The starting design was a helical minibinder of 93 residues, modelled against a STAS domain-containing protein from Streptomyces.

Target sequence: MSLAREGTATTPPGDAQLTVRVEPDGTGGAVVVLAGEVDLDRAKDVRDVLISALRSSPRVTVDLAAVTFCDCAGLNALLRARLEAMESGADGVRRFRIHGMSGQVARLLDLTGTRRYFPDCADPEGAGHDRQ

Starting binder sequence: SEEEDKREFAEYEAKFIEFAEKEREPLRKLARNLLARGLSEEEAAEEVLLAVIAADDHAAKFLSYLARSGGELKPEVEALARELLRIVLAGSN

This is the structural model for those sequences.
């Protein structure tokens, strides 16, 4: 059972922990690297980190490749970050991208019908709205 | 059960419609910007639905409900998206 705030404190032992790192992407944007589990107990902190990054950087890439579990609270954190990007200006769809995802995360996105809304960094960016 | 699933969807549908009516102006601005950028009405409807989902306090519960359905509610979700778009644009002439 998670009891702690994210960021400066780790989650209690017994469950996979979430680590969050924010790194520059080398072009003026930011990469938010997540590893571990994004669940109900941690989703708010993930959302807050993503929104803060979007407000501080013109582009944010979230790297989900090391996320071993994501539930629908975690998915909602991603949707809220996406909404922040869409509301922040004319090029909102290019401001928030995913760098990768595990099979479990991809399956969740498929089951909820939301995968097509999260463009991968490798997708052509000149087409505008990205459909998957 | 099928009856239980339909009742549950109707509850989310009513909440999303109510939210879209309350927050019509920002959602209309979003929809109009997307259409002006060349998205189809279907694409704009999906974006309005996603904005309503993301802003609603019950989003994780709705997403969990969709995941449990295994995609069987996709036509209903698509219809809801179209209805929300129609609602947010209705007062624009």
């Amino acid at each position: 059972m998670s009891l702690a705030r994210e960021g400066t404190a780790t989650t209690p032992p017994g469950d996979a922990q979430l680590t969050v790192r924010v790194e520059p992407d080398g072009t003026g944007g930011a990469v938010v690297v997540l590893a571990g589990e994004v669940d109900l107990d941690r989703a708010k902190d993930v959302r807050d980190v993503l929104i803060s990054a979007l407000r501080s950087s013109p582009r944010v890439t979230v790297d989900l490749a090391a996320v071993t579990f994501c539930d629908c609270a975690g998915l909602n954190a991603l949707l809220r970050a996406r909404l922040e990007a869409m509301e922040s200006g004319a090029d909102g769809v290019r401001r928030f991208r995913i760098h990768g995802m595990s099979g479990q995360v991809a399956r969740l996105l498929d089951l909820t019908g939301t995968r097509r809304y999260f463009p991968d960094c490798a997708d052509p960016e000149g087409a505008g709205h990205d459909r998957q | 059960s099928e009856e239980e699933d339909k009742r549950e969807f109707a509850e989310y549908e009513a909440k999303f419609i109510e939210f879209a009516e309350k927050e019509r102006e920002p959602l209309r601005k979003l929809a109009r910007n997307l259409l002006a950028r060349g998205l189809s009405e279907e694409e704009a409807a999906e974006e309005v639905l996603l904005a309503v989902i993301a802003a609603d306090d019950h989003a994780a519960k709705f997403l969990s409900y969709l995941a449990r359905s295994g995609g069987e509610l996709k036509p209903e979700v698509e219809a809801l998206a179209r209805e929300l778009l129609r609602i947010v644009l209705a007062g624009s002439n």

The binder's second helix lay against a helical face of the target. Binder Glu46 and Glu47 formed salt bridges with target Arg116 and Arg82, respectively, while Leu50 rested on target Tyr117, Ala51 on Leu83, and Ala54 on Leu79 and Arg80. From the first helix, Leu30 reached target Met86. From the third, Ala60 met target Cys72, and Leu63 sat among Cys72, Leu75, Asn76 and Leu79. All structures and binding outcomes here came from computed predictions, not measurements.

## Step 1: p.Arg37Asp

Binder Arg37, in the first helix, only grazed target Met86, Ala90 and Val93. Swapping it for aspartate greatly reduced predicted binding. The variant could not be placed reliably on the target, and the arginine's faint contacts did not explain so large a loss.

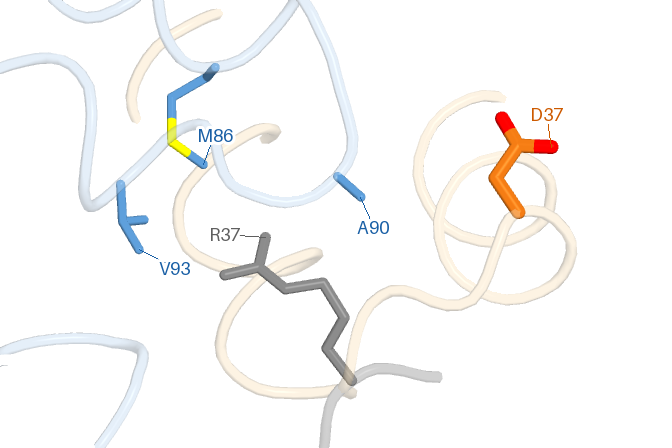
The p.Arg37Asp variant laid onto the earlier pose, with the old side chain gray, the new one orange, and target Met86, Ala90 and Val93 blue. The close-ups each come from a single predicted structure, whose polar contacts are dashed; the text counts only contacts that most of the models share.

## Step 2: p.Ala51Met

Methionine replaced binder Ala51, which lay against target Leu83. Predicted binding was reduced. No dependable pose emerged, possibly because the longer side chain did not fit a space suited to a methyl group.

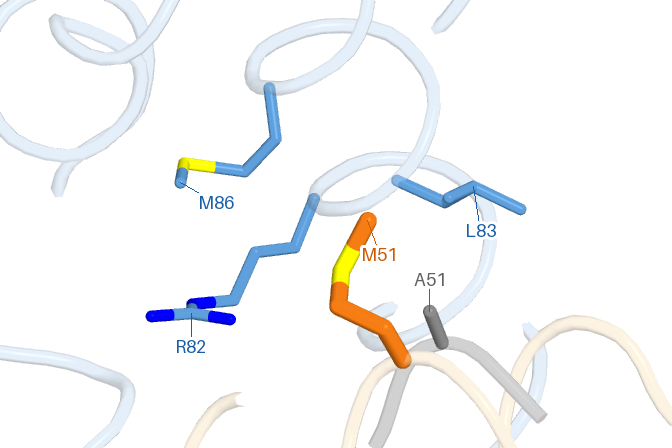
The p.Ala51Met swap beside target Arg82, Leu83 and Met86.

## Step 3: p.Ala59Gly

Binder Ala59, a third-helix residue in marginal contact with target Asn76, became glycine. Predicted binding was greatly improved, making this the best design so far. Gly59 still only brushed Asn76, but binder Arg37 gained a hydrogen bond to the backbone of target Gly89, and binder Leu63 reached target Thr112. A backbone hydrogen bond between binder Ala54 and target Arg80 was lost. Glycine usually destabilizes a helix, but removing the methyl group may have let the binder settle differently.

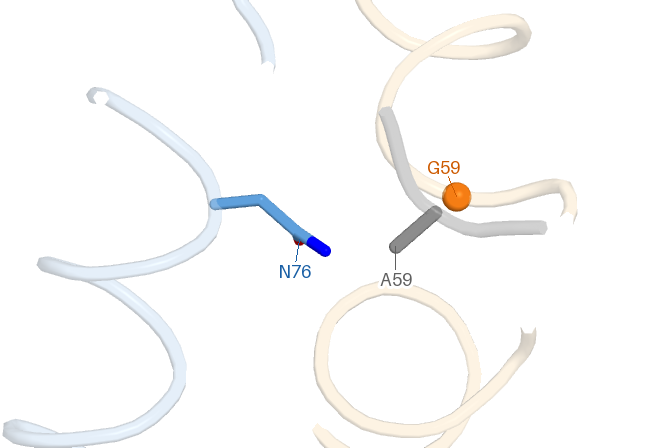
The p.Ala59Gly swap near target Asn76.

## Step 4: p.Leu50Pro

In the design carrying Gly59, proline replaced binder Leu50, the partner of target Tyr117. The swap sharply reduced predicted binding and left no credible pose. Proline lacks the amide hydrogen needed for helical hydrogen bonding, so it probably distorted the second helix.

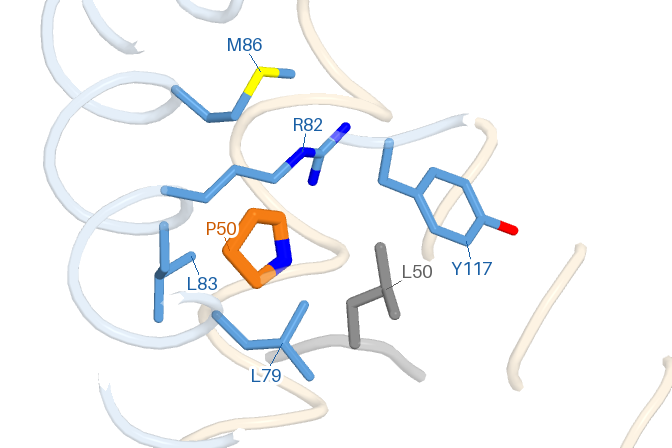
The p.Leu50Pro variant laid onto the earlier pose, with target Leu79, Arg82, Leu83, Met86 and Tyr117.

## Step 5: p.Ala51Lys

Binder Ala51, still against target Leu83, was changed to lysine. Predicted binding was greatly reduced, even though Lys51 kept that contact and formed a salt bridge with target Glu87. Together with the methionine result, this suggested that a long side chain cost more here than a charge pair could repay.

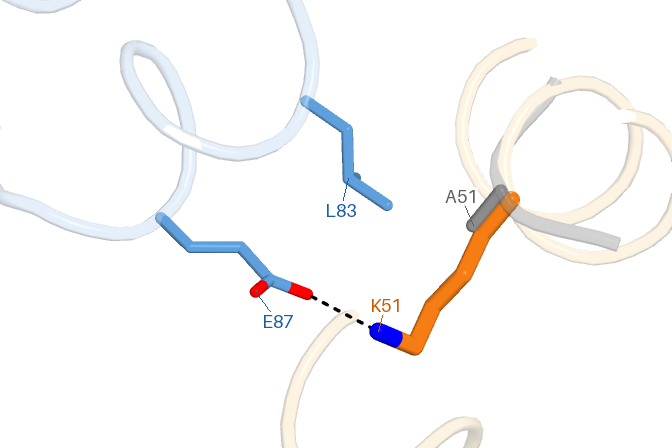
The p.Ala51Lys swap with target Leu83 and Glu87.

## Step 6: p.Leu30Lys

In the best design so far, binder Leu30 leaned on target Leu83. With lysine in its place, predicted binding was reduced. Lys30 paired with target Glu87 but gave up the packing against Leu83, and the salt bridge was probably worth less than that nonpolar contact.

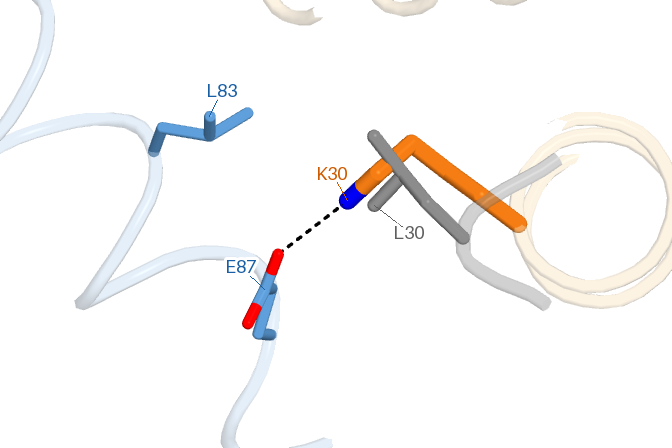
Target Leu83 and Glu87 beside the p.Leu30Lys swap.

## Step 7: p.Leu30Phe

The same binder leucine, next to target Leu83, was exchanged for phenylalanine. This improved predicted binding, and Phe30 was carried forward with Gly59. The ring kept the Leu83 contact and extended to target Met86 and Glu87, so its broader nonpolar surface likely covered this stretch of helix more fully.

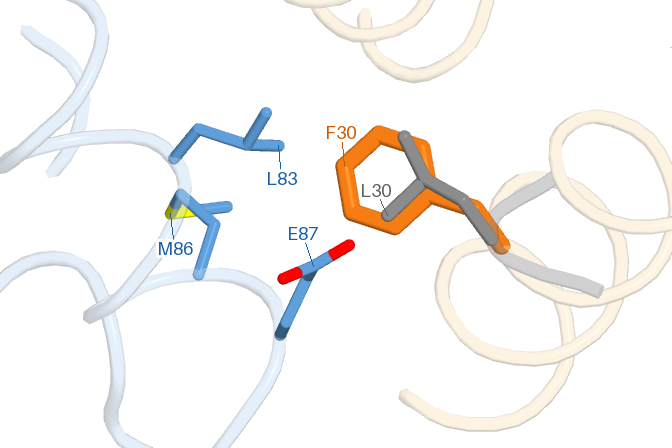
The p.Leu30Phe swap with target Leu83, Met86 and Glu87.

## Step 8: p.Glu46Asp

Binder Glu46, which held a salt bridge to target Arg116 and a hydrogen bond to Tyr117, was shortened to aspartate. Predicted binding was essentially unchanged, and glutamate stayed. Asp46 made both interactions and also lay against Tyr117, suggesting that the carboxylate mattered more than the chain length.

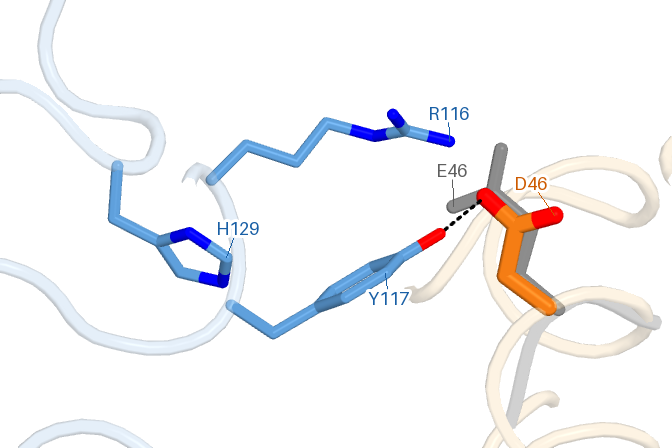
The p.Glu46Asp swap among target Arg116, Tyr117 and His129.

## Step 9: p.Leu66Phe

Phenylalanine replaced binder Leu66, which skimmed target Leu111 and Thr112 from the third helix. Predicted binding was reduced by a wide margin. Phe66 found no stable target contact, and the pose shifted. Binder Asp56 gained a backbone hydrogen bond with target Asn76, and binder Ala60 met Cys72 and Leu75, but binder Leu63 lost all three of those target residues. The ring may have displaced the helix and so unseated Leu63.

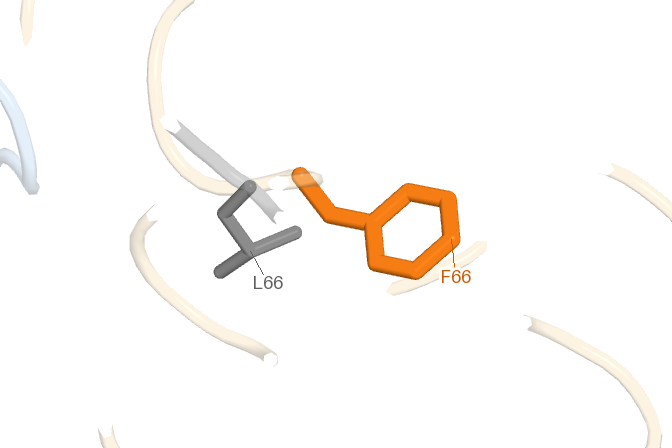
The p.Leu66Phe swap, with the old binder laid onto the new pose and no target residue near enough to draw.

## Step 10: p.Ala54Ile

Binder Ala54, nestled against target Leu79 and Arg80, became isoleucine. Predicted binding was strongly reduced. Ile54 added contacts with target Asn76 and Leu83 and a backbone hydrogen bond with Arg80. However, binder Phe30 lost target Met86, and binder Lys74 came close to the similarly charged target Arg116. The branched side chain probably gained its local contacts at the expense of the wider fit.

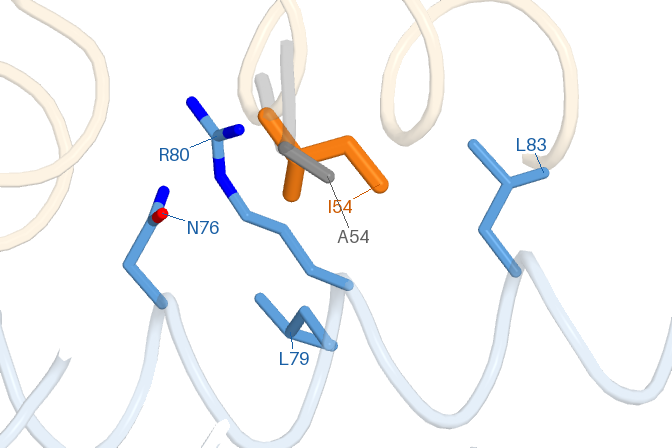
The p.Ala54Ile swap among target Asn76, Leu79, Arg80 and Leu83.

## Step 11: p.Glu43Asp

Aspartate replaced binder Glu43, a second-helix residue salt-bridged to target Arg131. The swap left predicted binding about unchanged and was not kept. Asp43 had no lasting target contact, implying that the bridge had contributed little.

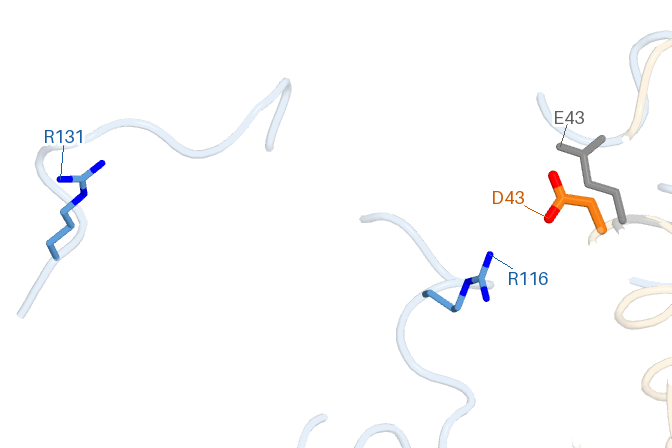
The p.Glu43Asp swap with target Arg116 and Arg131.

## Step 12: p.Ala60Phe

Binder Ala60, by now only lightly touching target Cys72, Ala73 and Asn76, was enlarged to phenylalanine. Predicted binding was effectively unchanged, so alanine remained. The ring lay against target Leu40, Cys72 and Ala73; there seemed to be room for it, but no net benefit.

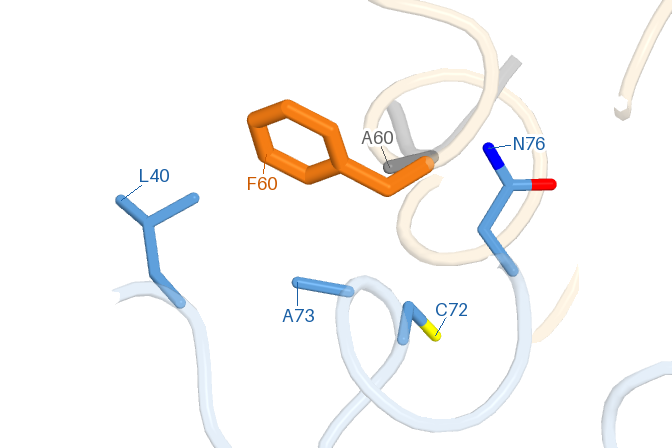
The p.Ala60Phe swap beside target Leu40, Cys72, Ala73 and Asn76.

## Step 13: p.Glu72Asp

Binder Glu72, in the fourth helix, had no persistent contact with the target. When it became aspartate, predicted binding was much the same, and the swap was set aside. Asp72 also stayed clear of the target, which likely explained the result, although binder Ala60 gained packing against target Asn76.

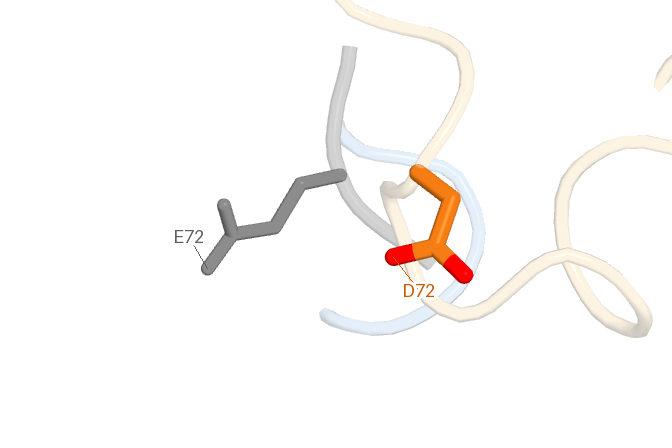
The p.Glu72Asp swap, with the old binder laid onto the new pose and no target residue within drawing range.

## Step 14: p.Arg37Asp

With Gly59 and Phe30 present, binder Arg37 hydrogen-bonded to the backbone of target Met86 and Gly89 and rested on Gly89. It was again swapped for aspartate. Predicted binding was improved, and the variant became the best design so far.

Asp37 lay against target Ala90 and hydrogen-bonded to its backbone. Binder Leu34 gained contacts with target Gly89 and Ala90, and binder Leu39 with Ala90. The shorter side chain may have let these leucines approach. Given the large loss from the same swap in step 1, that benefit apparently depended on Gly59, Phe30 or both.

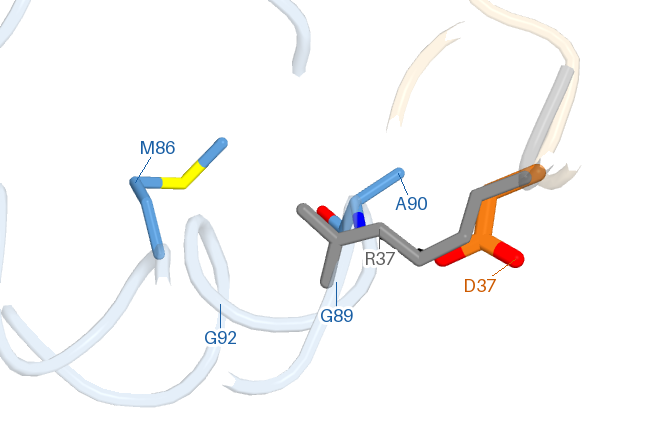
The p.Arg37Asp swap with target Met86, Gly89, Ala90 and Gly92.

## Step 15: p.Ala67Ile

Isoleucine replaced binder Ala67, a third-helix residue just within reach of target Leu111 and Thr112. Predicted binding was about unchanged, and alanine was retained. Ile67 pressed against both residues, but packing was lost between binder Glu47 and target Met86 and between binder Ser64 and target Cys72. The gains and losses may have cancelled.

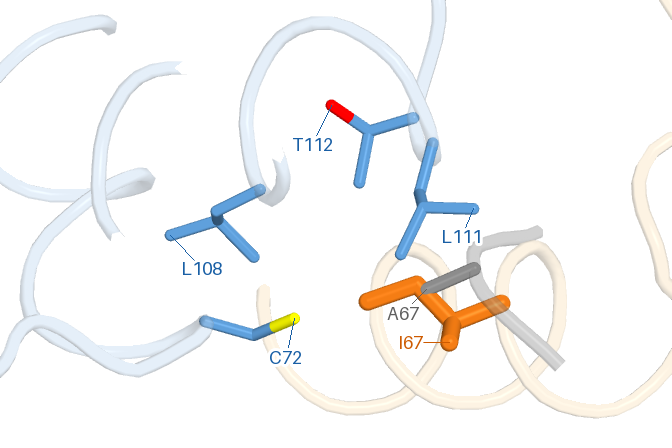
The p.Ala67Ile swap near target Cys72, Leu108, Leu111 and Thr112.

## Step 16: p.Glu43Thr

Binder Glu43, now resting on target His129, became threonine. With predicted binding virtually unchanged, the swap was not adopted. Thr43, like Asp43 before it, held no consistent target contact, again suggesting that this position mattered little.

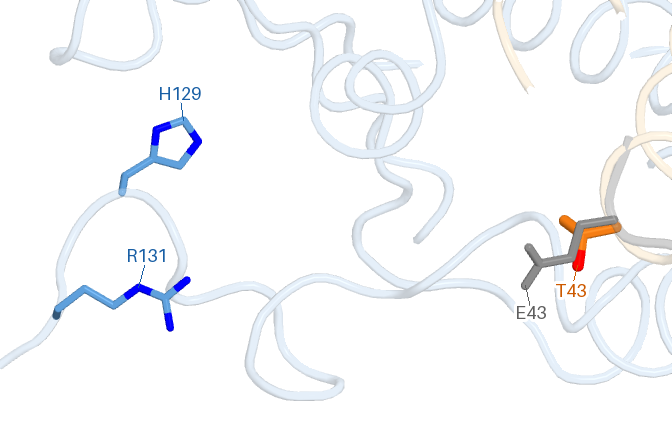
The p.Glu43Thr swap with target His129 and Arg131.

## The resulting design

The best design overall carried p.Leu30Phe, p.Arg37Asp and p.Ala59Gly. Its predicted binding was greatly improved over the start, and its interface was modelled with confidence.

Final binder sequence: SEEEDKREFAEYEAKFIEFAEKEREPLRKFARNLLADGLSEEEAAEEVLLAVIAADDHGAKFLSYLARSGGELKPEVEALARELLRIVLAGSN

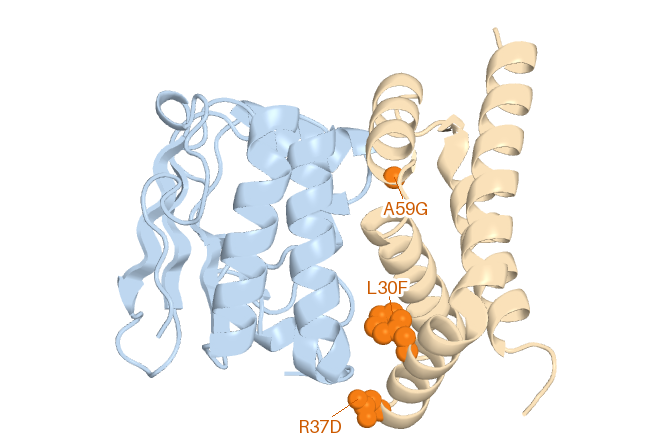
The whole final complex, with the target pale blue, the binder pale orange, and side chains that differ from the start as orange spheres.

The predictions favored a binder that covered the target's helical face with nonpolar side chains: an aromatic ring at position 30 against Leu83 and Met86, leucine at 50 against Tyr117, and leucine at 63 near Cys72, Leu75 and Leu79. Acidic residues at binder positions 46 and 47 complemented target Arg116 and Arg82, although the roles of 47 and 63 were inferred from contacts without a direct swap. Small residues were preferred at binder positions 51, 54 and 59, and aspartate at 37 was favored only in the design already carrying Gly59 and Phe30. Binder positions 43, 60, 67 and 72 tolerated the swaps tried. The changes to avoid in the binder were proline at 50, lysine at 30, phenylalanine at 66, and added bulk at 51 or 54, even where it offered new contacts.